Engineer: The target is a bacterial response regulator, possibly just one domain of it: MAHLLIADDDADLLDTLSEALIFYGHTVTRAKNGFEALDIFRTRQPALAIIDVEMPGMTGLELTRTLKQENPDFPVILITGFSHLYRPEEIFQLDIEAFLRKPLNLKELAEIVEQVLARRR
The starting minibinder is: MSSFRDLIPDIILEFQREVRRALRRAGDSPLPRRMRRLYRQALRALRDDEYFRFFRYMKALYRAYRRYLRQ

This is the structural model for those sequences.
Amino acid sequence: MAHLLIADDDADLLDTLSEALIFYGHTVTRAKNGFEALDIFRTRQPALAIIDVEMPGMTGLELTRTLKQENPDFPVILITGFSHLYRPEEIFQLDIEAFLRKPLNLKELAEIVEQVLARRR
Amino acid sequence: MSSFRDLIPDIILEFQREVRRALRRAGDSPLPRRMRRLYRQALRALRDDEYFRFFRYMKALYRAYRRYLRQ
Repeated sequence: MAHLLIADDDADLLDTLSEALIFYGHTVTRAKNGFEALDIFRTRQPALAIIDVEMPGMTGLELTRTLKQENPDFPVILITGFSHLYRPEEIFQLDIEAFLRKPLNLKELAEIVEQVLARRR
Repeated sequence: MSSFRDLIPDIILEFQREVRRALRRAGDSPLPRRMRRLYRQALRALRDDEYFRFFRYMKALYRAYRRYLRQ
């Protein structure tokens, strides 16, 4: 069990991801944008974040850079619906745990989350 | 099997192909040899449907490739 942060501006996807991860035994705090996510990171100290890259305002890449500056070891999983918009260096320089394409397989996402958490225990 | 490939964003696969092309022309010094090992290990992870290993090898490959390009 761990406290997870999920950041995505798609409310239906936030609900779907949250319900799945709660089913697998986690607690979840949802953020609808990067500013909310950053506030939650600073005040709630989640164990891991799942972050959508394509958020208006502060993108998932910008959010991740900020989180990693504050805690370089903080584990991040990025998800994207539009991978063609990015260059490999933008992804690989962020030292993230995973970079996943939408639509997500919820069981596989939960397995990836557990593997990331297990490595840090 | 199809689910693992469905999780990989296209830009990662495009990068993999770019490195493959560069390695066809690369010599036999230590850095290209390391890149070839990492590339083969990433292909094995992909074949074995092991996303986490695949992504870790791709990160290491990216770092080696950046050094190779600077030479």

Analyst: All the structures and binding effects here are computed predictions, not laboratory measurements.

Engineer: The first trial makes the binder edits Y51F, R56I and Y62D. How well does it bind?

Analyst: Far less well, by prediction, with no reliable placement on the target. In the parent's helix 3, Tyr51 hydrogen-bonds to the backbone of target Phe99, Arg56 sits near the like-charged target Arg119, and Tyr62 rests against target Glu89 and Phe92. Aspartate might repel Glu89, but no edit can be singled out. The parent stays.

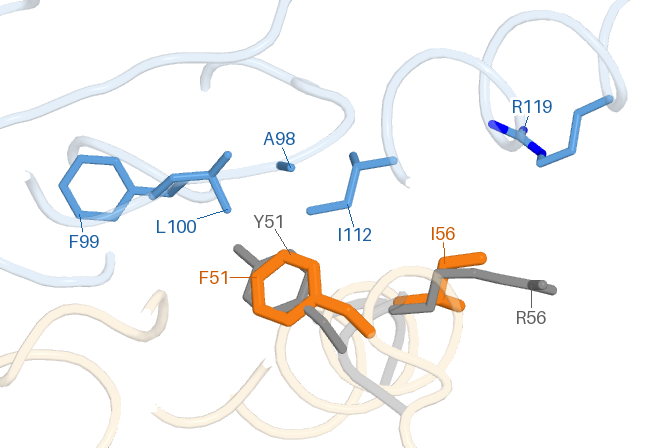
Y51F and R56I near target Ala98, Phe99, Leu100, Ile112 and Arg119, with old side chains gray, new ones orange and target residues blue. The close-ups each come from a single predicted structure, whose polar contacts are dashed; the discussion ignores those that don't recur across predictions.

Engineer: With S3R, is binding stronger or weaker?

Analyst: Stronger, as predicted. Ser3, in the binder's opening loop, only grazes target Glu108, whereas arginine forms a salt bridge with target Glu111. A long, positive side chain seems to suit this acidic patch. S3R is carried forward.

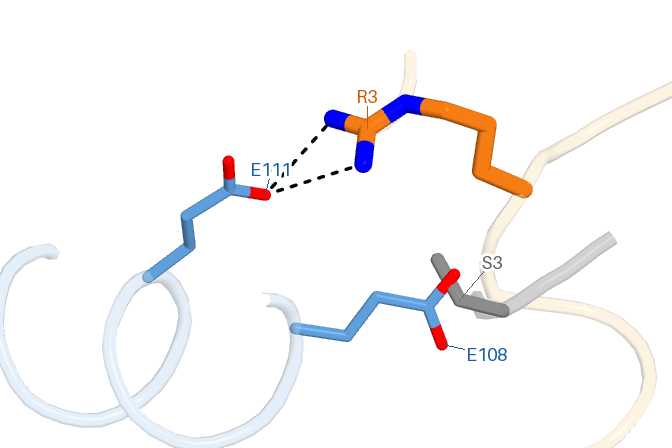
S3R with target Glu108 and Glu111, the old binder overlaid on the new pose.

Engineer: Is Y51M a downgrade from the parent?

Analyst: No, it is modelled as a lateral move. Methionine loses the tyrosine's contacts with target Ala98, Leu100 and the Phe99 backbone, but still touches Ile112 and keeps a backbone hydrogen bond to Gln115. The ring and hydroxyl appear dispensable. Tyr51 stays.

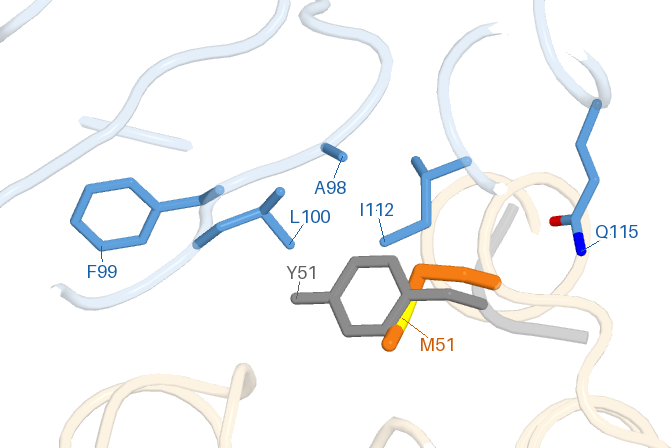
Y51M with target Ala98, Phe99, Leu100, Ile112 and Gln115.

Engineer: How does the binder fare after F52Y?

Analyst: It is predicted to bind better. Both rings, in helix 3, lie against target Glu97, Gln115, Val116 and Arg119, so local contacts don't explain the gain. A hydroxyl may suit these largely polar surroundings, and elsewhere binder Asp10 and Ile11 gain hydrogen bonds to target Ser83. Tyr52 joins the parent.

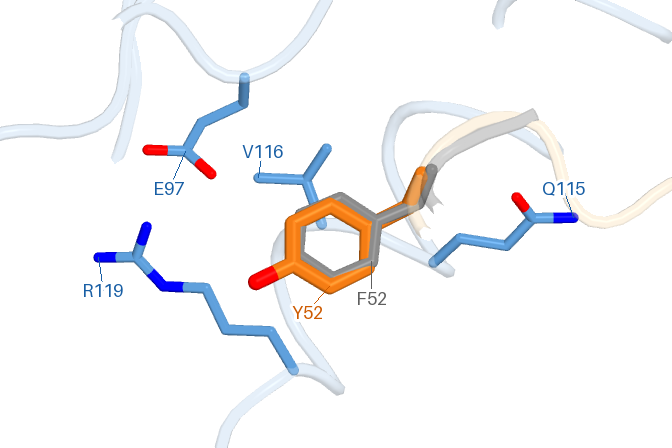
F52Y with target Glu97, Gln115, Val116 and Arg119.

Engineer: Take L7W, I11E and K59M together. Stronger or weaker?

Analyst: Weaker, in the prediction. Trp7 touches more of the target than the loop's leucine did, including Leu100 and Ile112. Glu11 in helix 1 exchanges a backbone bond to target Ser83 for bonds to the Leu85 and Tyr86 backbone, and brings charge beside Phe99. Met59 in helix 3 loses lysine's salt bridge to target Asp95 and hydrogen bond to the Ile96 backbone. Any could contribute, and none is kept.

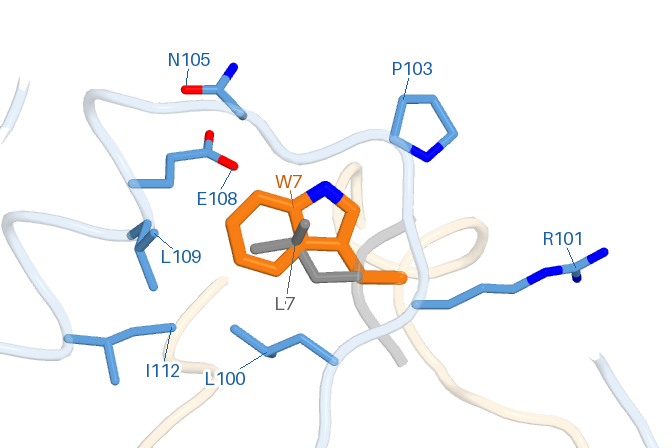
L7W among target Leu100, Arg101, Asn105, Glu108 and Ile112.

Engineer: Should E50Q count as a downgrade?

Analyst: No, the computed result is about level. This loop position only brushes target Gln115 with either side chain, so its charge probably matters little. The parent is unchanged.

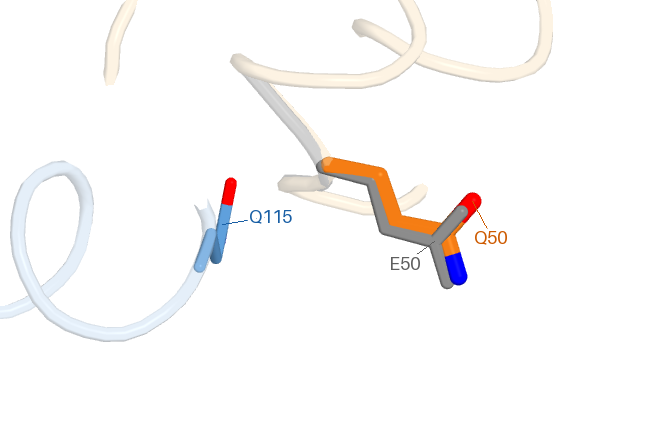
E50Q beside target Gln115.

Engineer: What happens to binding with F15K and Y52R?

Analyst: It is predicted to be far worse, and no dependable complex emerges. The parent's Phe15, in helix 1, covers target Pro88 and Phe92, a poor setting for lysine's charge. Arginine at 52 could also repel target Arg119. The two effects can't be separated, and both edits are dropped.

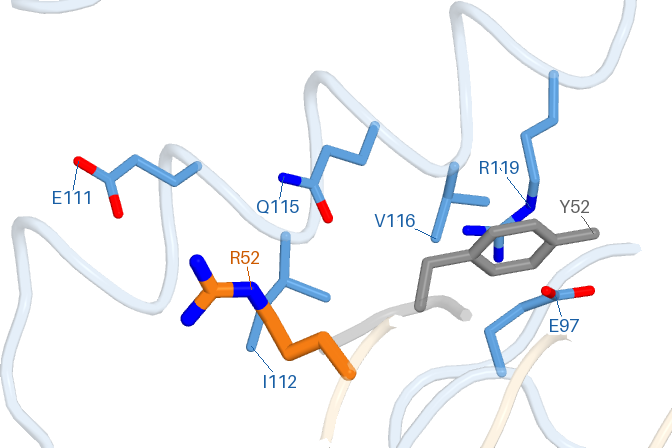
Y52R near target Glu97, Gln115, Val116 and Arg119.

Engineer: Do F4H and D49N make binding stronger or weaker?

Analyst: Weaker, as modelled. Both lie in binder loops. His4 keeps the phenylalanine's contact with target Glu108 but loses the hydrophobic Ile112, while Asn49 loses the aspartate's backbone bond to target Gln115. Binder Arg3's salt bridge also goes. Either edit may be responsible, and the parent stays.

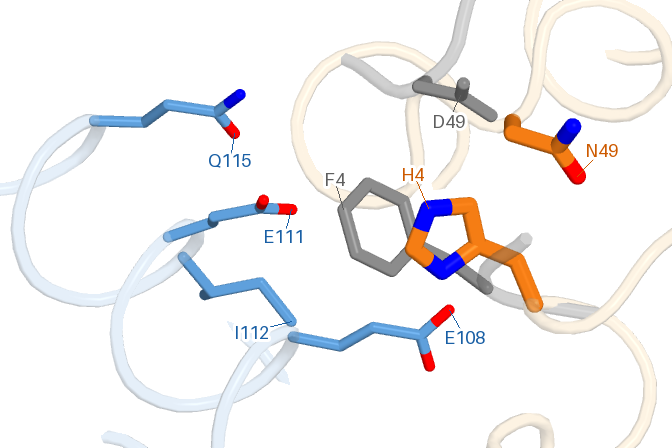
F4H and D49N with target Glu108, Glu111, Ile112 and Gln115.

Engineer: Would I12E be a step down?

Analyst: Yes, a predicted downgrade. Ile12 in helix 1 nestles against target Phe92 and Phe99, which glutamate hardly reaches. Those rings likely favor a nonpolar neighbor over a carboxylate that prefers water. Binder Asp10 and Ile11 also lose hydrogen bonds to target Ser83. Ile12 stays.

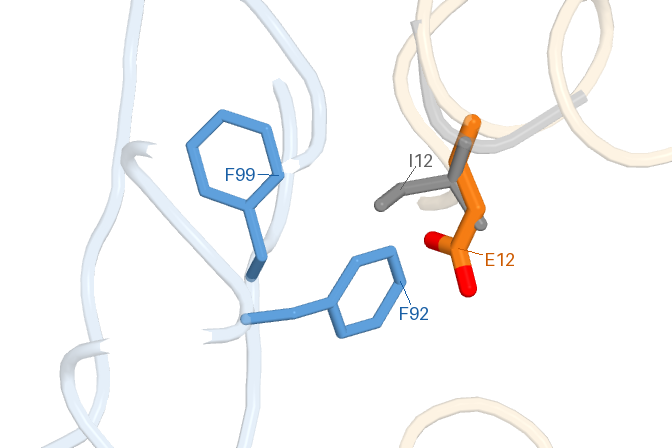
I12E with target Phe92 and Phe99.

Engineer: After L7M, how well does it bind?

Analyst: About as well as before, by prediction. Methionine keeps the backbone pairing with target Arg101 and the contact with Leu104, and adds Leu100, Asn105 and Glu108. The wider reach brings no clear benefit, so the parent keeps leucine.

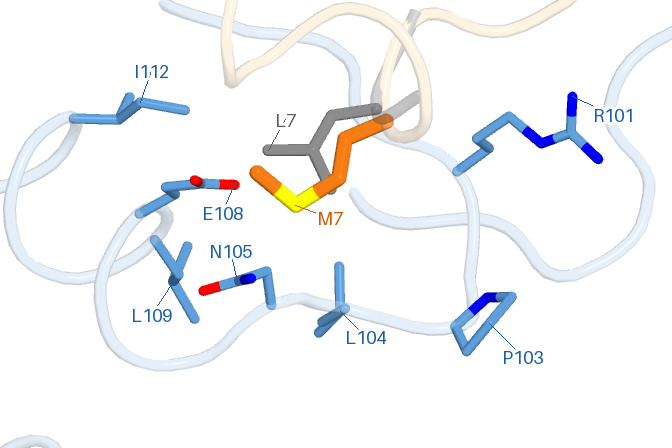
L7M with target Arg101, Leu104, Asn105 and Glu108.

Engineer: And E50L, stronger or weaker?

Analyst: Neither, the predictions are about equal. Leucine, like glutamate, merely skims target Gln115, so a hydrophobic side chain seems to have little to bury here. It isn't kept.

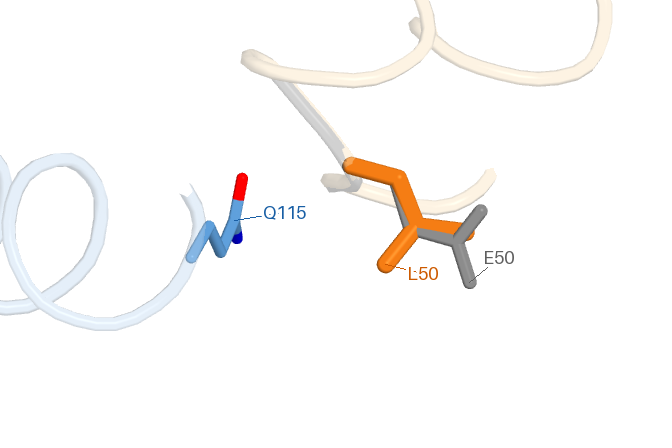
E50L beside target Gln115.

Engineer: Is F55L a downgrade?

Analyst: Yes, and a large one in the prediction. Phe55 in helix 3 spans target Phe92, Ile96, Glu97, Ala98 and Phe99, while leucine retains only Ile96 and Ala98. Helix 1 also loses contacts with target Ser83 and Pro88. The broad ring probably fills this hydrophobic site and helps seat the whole binder. Phe55 stays.

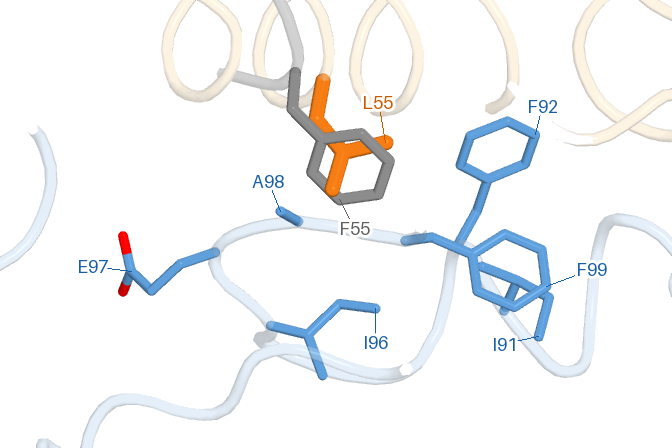
F55L with target Phe92, Ile96, Glu97, Ala98 and Phe99.

Engineer: How well does the P9E variant bind?

Analyst: Far less well, as computed. Pro9, just before helix 1, sits against target Ser83, Phe99, Leu100 and Arg101. Glutamate keeps those contacts and adds hydrogen bonds to Ser83 and the Arg101 backbone, but binder Asp10 and Ile11 lose their bonds to Ser83. A longer, charged side chain may displace its neighbors here. The parent stays.

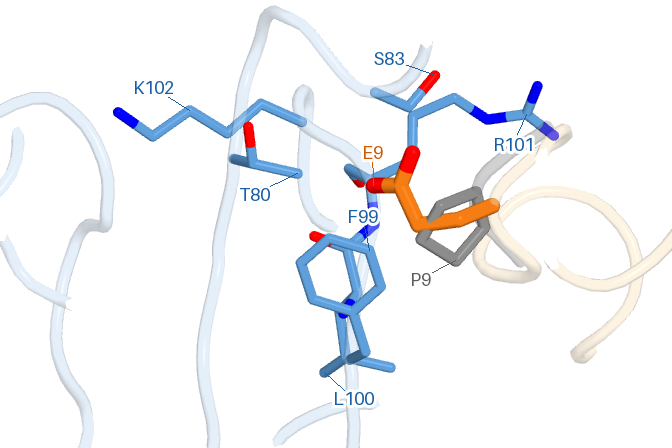
P9E with target Thr80, Ser83, Phe99, Leu100 and Arg101.

Engineer: Consider P9G with I11P. Stronger or weaker?

Analyst: The prediction is stronger. Gly9 trades proline's packing for a backbone hydrogen bond with target Phe99, using an amide hydrogen that proline lacks. Pro11 gives up isoleucine's backbone bond to target Ser83, but touches Ser83, Arg87, Pro88 and Ile91 as well as Tyr86 and Phe99. Proline also tends to suit a helix's first turn. The pair is carried forward, with the credit undivided.

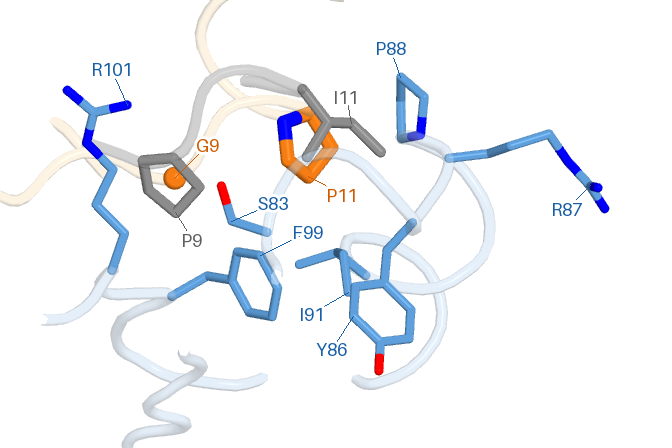
P9G and I11P with target Ser83, Tyr86, Arg87, Pro88, Ile91 and Phe99.

Engineer: Do F4T, D6E and D10E amount to a downgrade?

Analyst: No, a sideways move by prediction. Thr4 replaces the ring's contacts with a hydrogen bond to target Glu108. Glu6, in the same loop, loses a backbone bond to target Arg101. Glu10 keeps its backbone bond to target Ser83 but loses the aspartate's other polar links to Ser83, His84 and Arg101. Gains elsewhere, such as a salt bridge from binder Glu14 to target Arg87, may compensate. None is kept.

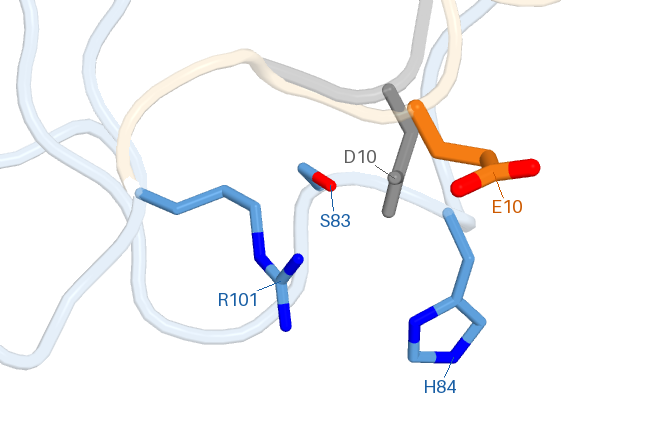
D10E with target Ser83, His84 and Arg101.

Engineer: How does binding look after L7M, E50D and Y62N?

Analyst: Better, according to the prediction. Met7 adds contact with target Asn105, Asp50 remains marginal at Gln115, and Asn62 leaves Glu89 while still touching Phe92. Binder Arg3's salt bridge moves from target Glu111 to Glu108. L7M alone was neutral on an earlier parent, and these contacts don't identify a cause. All three edits are carried forward.

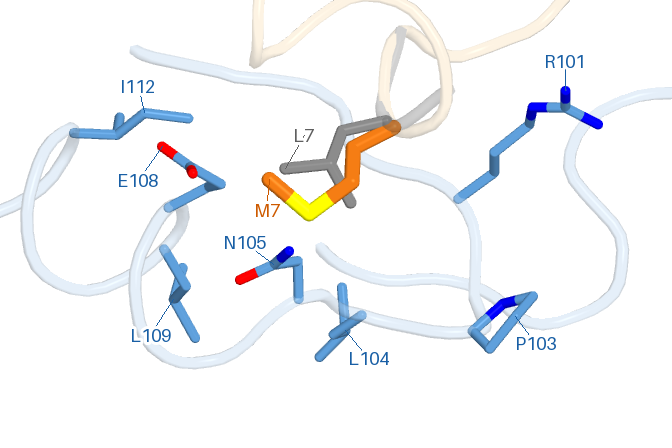
L7M with target Arg101, Leu104, Asn105 and Glu108.

Engineer: With F4L, is binding stronger or weaker?

Analyst: Weaker, as predicted. Phe4 reaches target Glu108, Glu111 and Ile112, but leucine touches only Glu108. Lost coverage of Ile112 may be the cost, as with histidine. Threonine lost it too in a neutral trial, though its hydrogen bond or the accompanying edits may have made up for that. Phe4 stays.

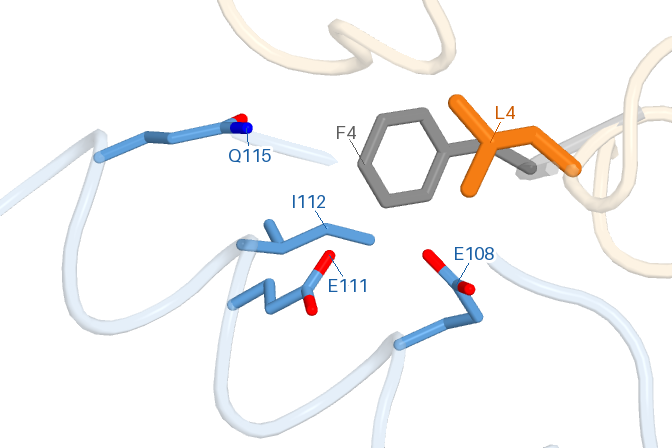
F4L with target Glu108, Glu111, Ile112 and Gln115.

Engineer: Which design is best overall?

Analyst: The one carrying S3R, L7M, P9G, I11P, E50D, F52Y and Y62N. It is predicted to bind far better than the start, with a confidently modelled interface: MSRFRDMIGDPILEFQREVRRALRRAGDSPLPRRMRRLYRQALRALRDDDYYRFFRYMKALNRAYRRYLRQ

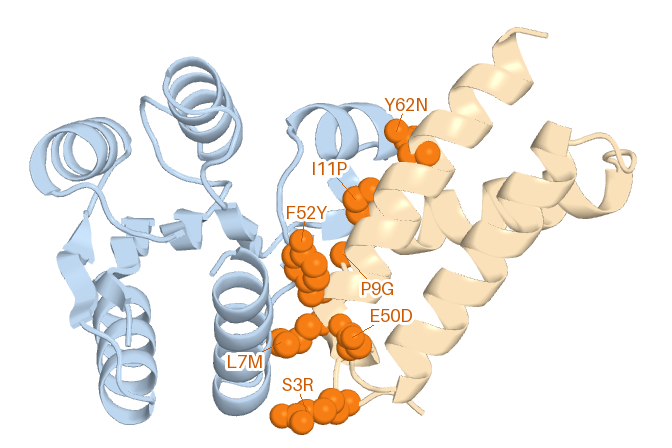
The final complex, with the target pale blue, the binder pale orange and side chains that differ from the start as orange spheres.

Engineer: What does this target want from a binder?

Analyst: The predictions favor nonpolar cover for the target surface around Pro88, Phe92, Ile96, Ala98 and Phe99. On the binder, that means an aromatic ring at 55 and a hydrophobic side chain at 12, with Phe15 alongside, though it was never changed alone. Gly9 and Pro11 are favored as a pair, next to Asp10's hydrogen bonds with target Ser83.

Around that core, they favor binder Arg3 by target Glu108 and Glu111, Phe4 over target Ile112, and Tyr52 against target Gln115, Val116 and Arg119. Binder position 7 pairs its backbone with target Arg101 and accepts leucine or methionine, while Lys59 forms salt bridges with target Asp95 and Glu97. Binder position 50 is permissive, and 51 tolerates methionine.

The clearest things to avoid in the binder are glutamate at 9 or 12 and leucine in place of the rings at 4 or 55. Extra contacts at one position are not enough, especially when its neighbors lose theirs.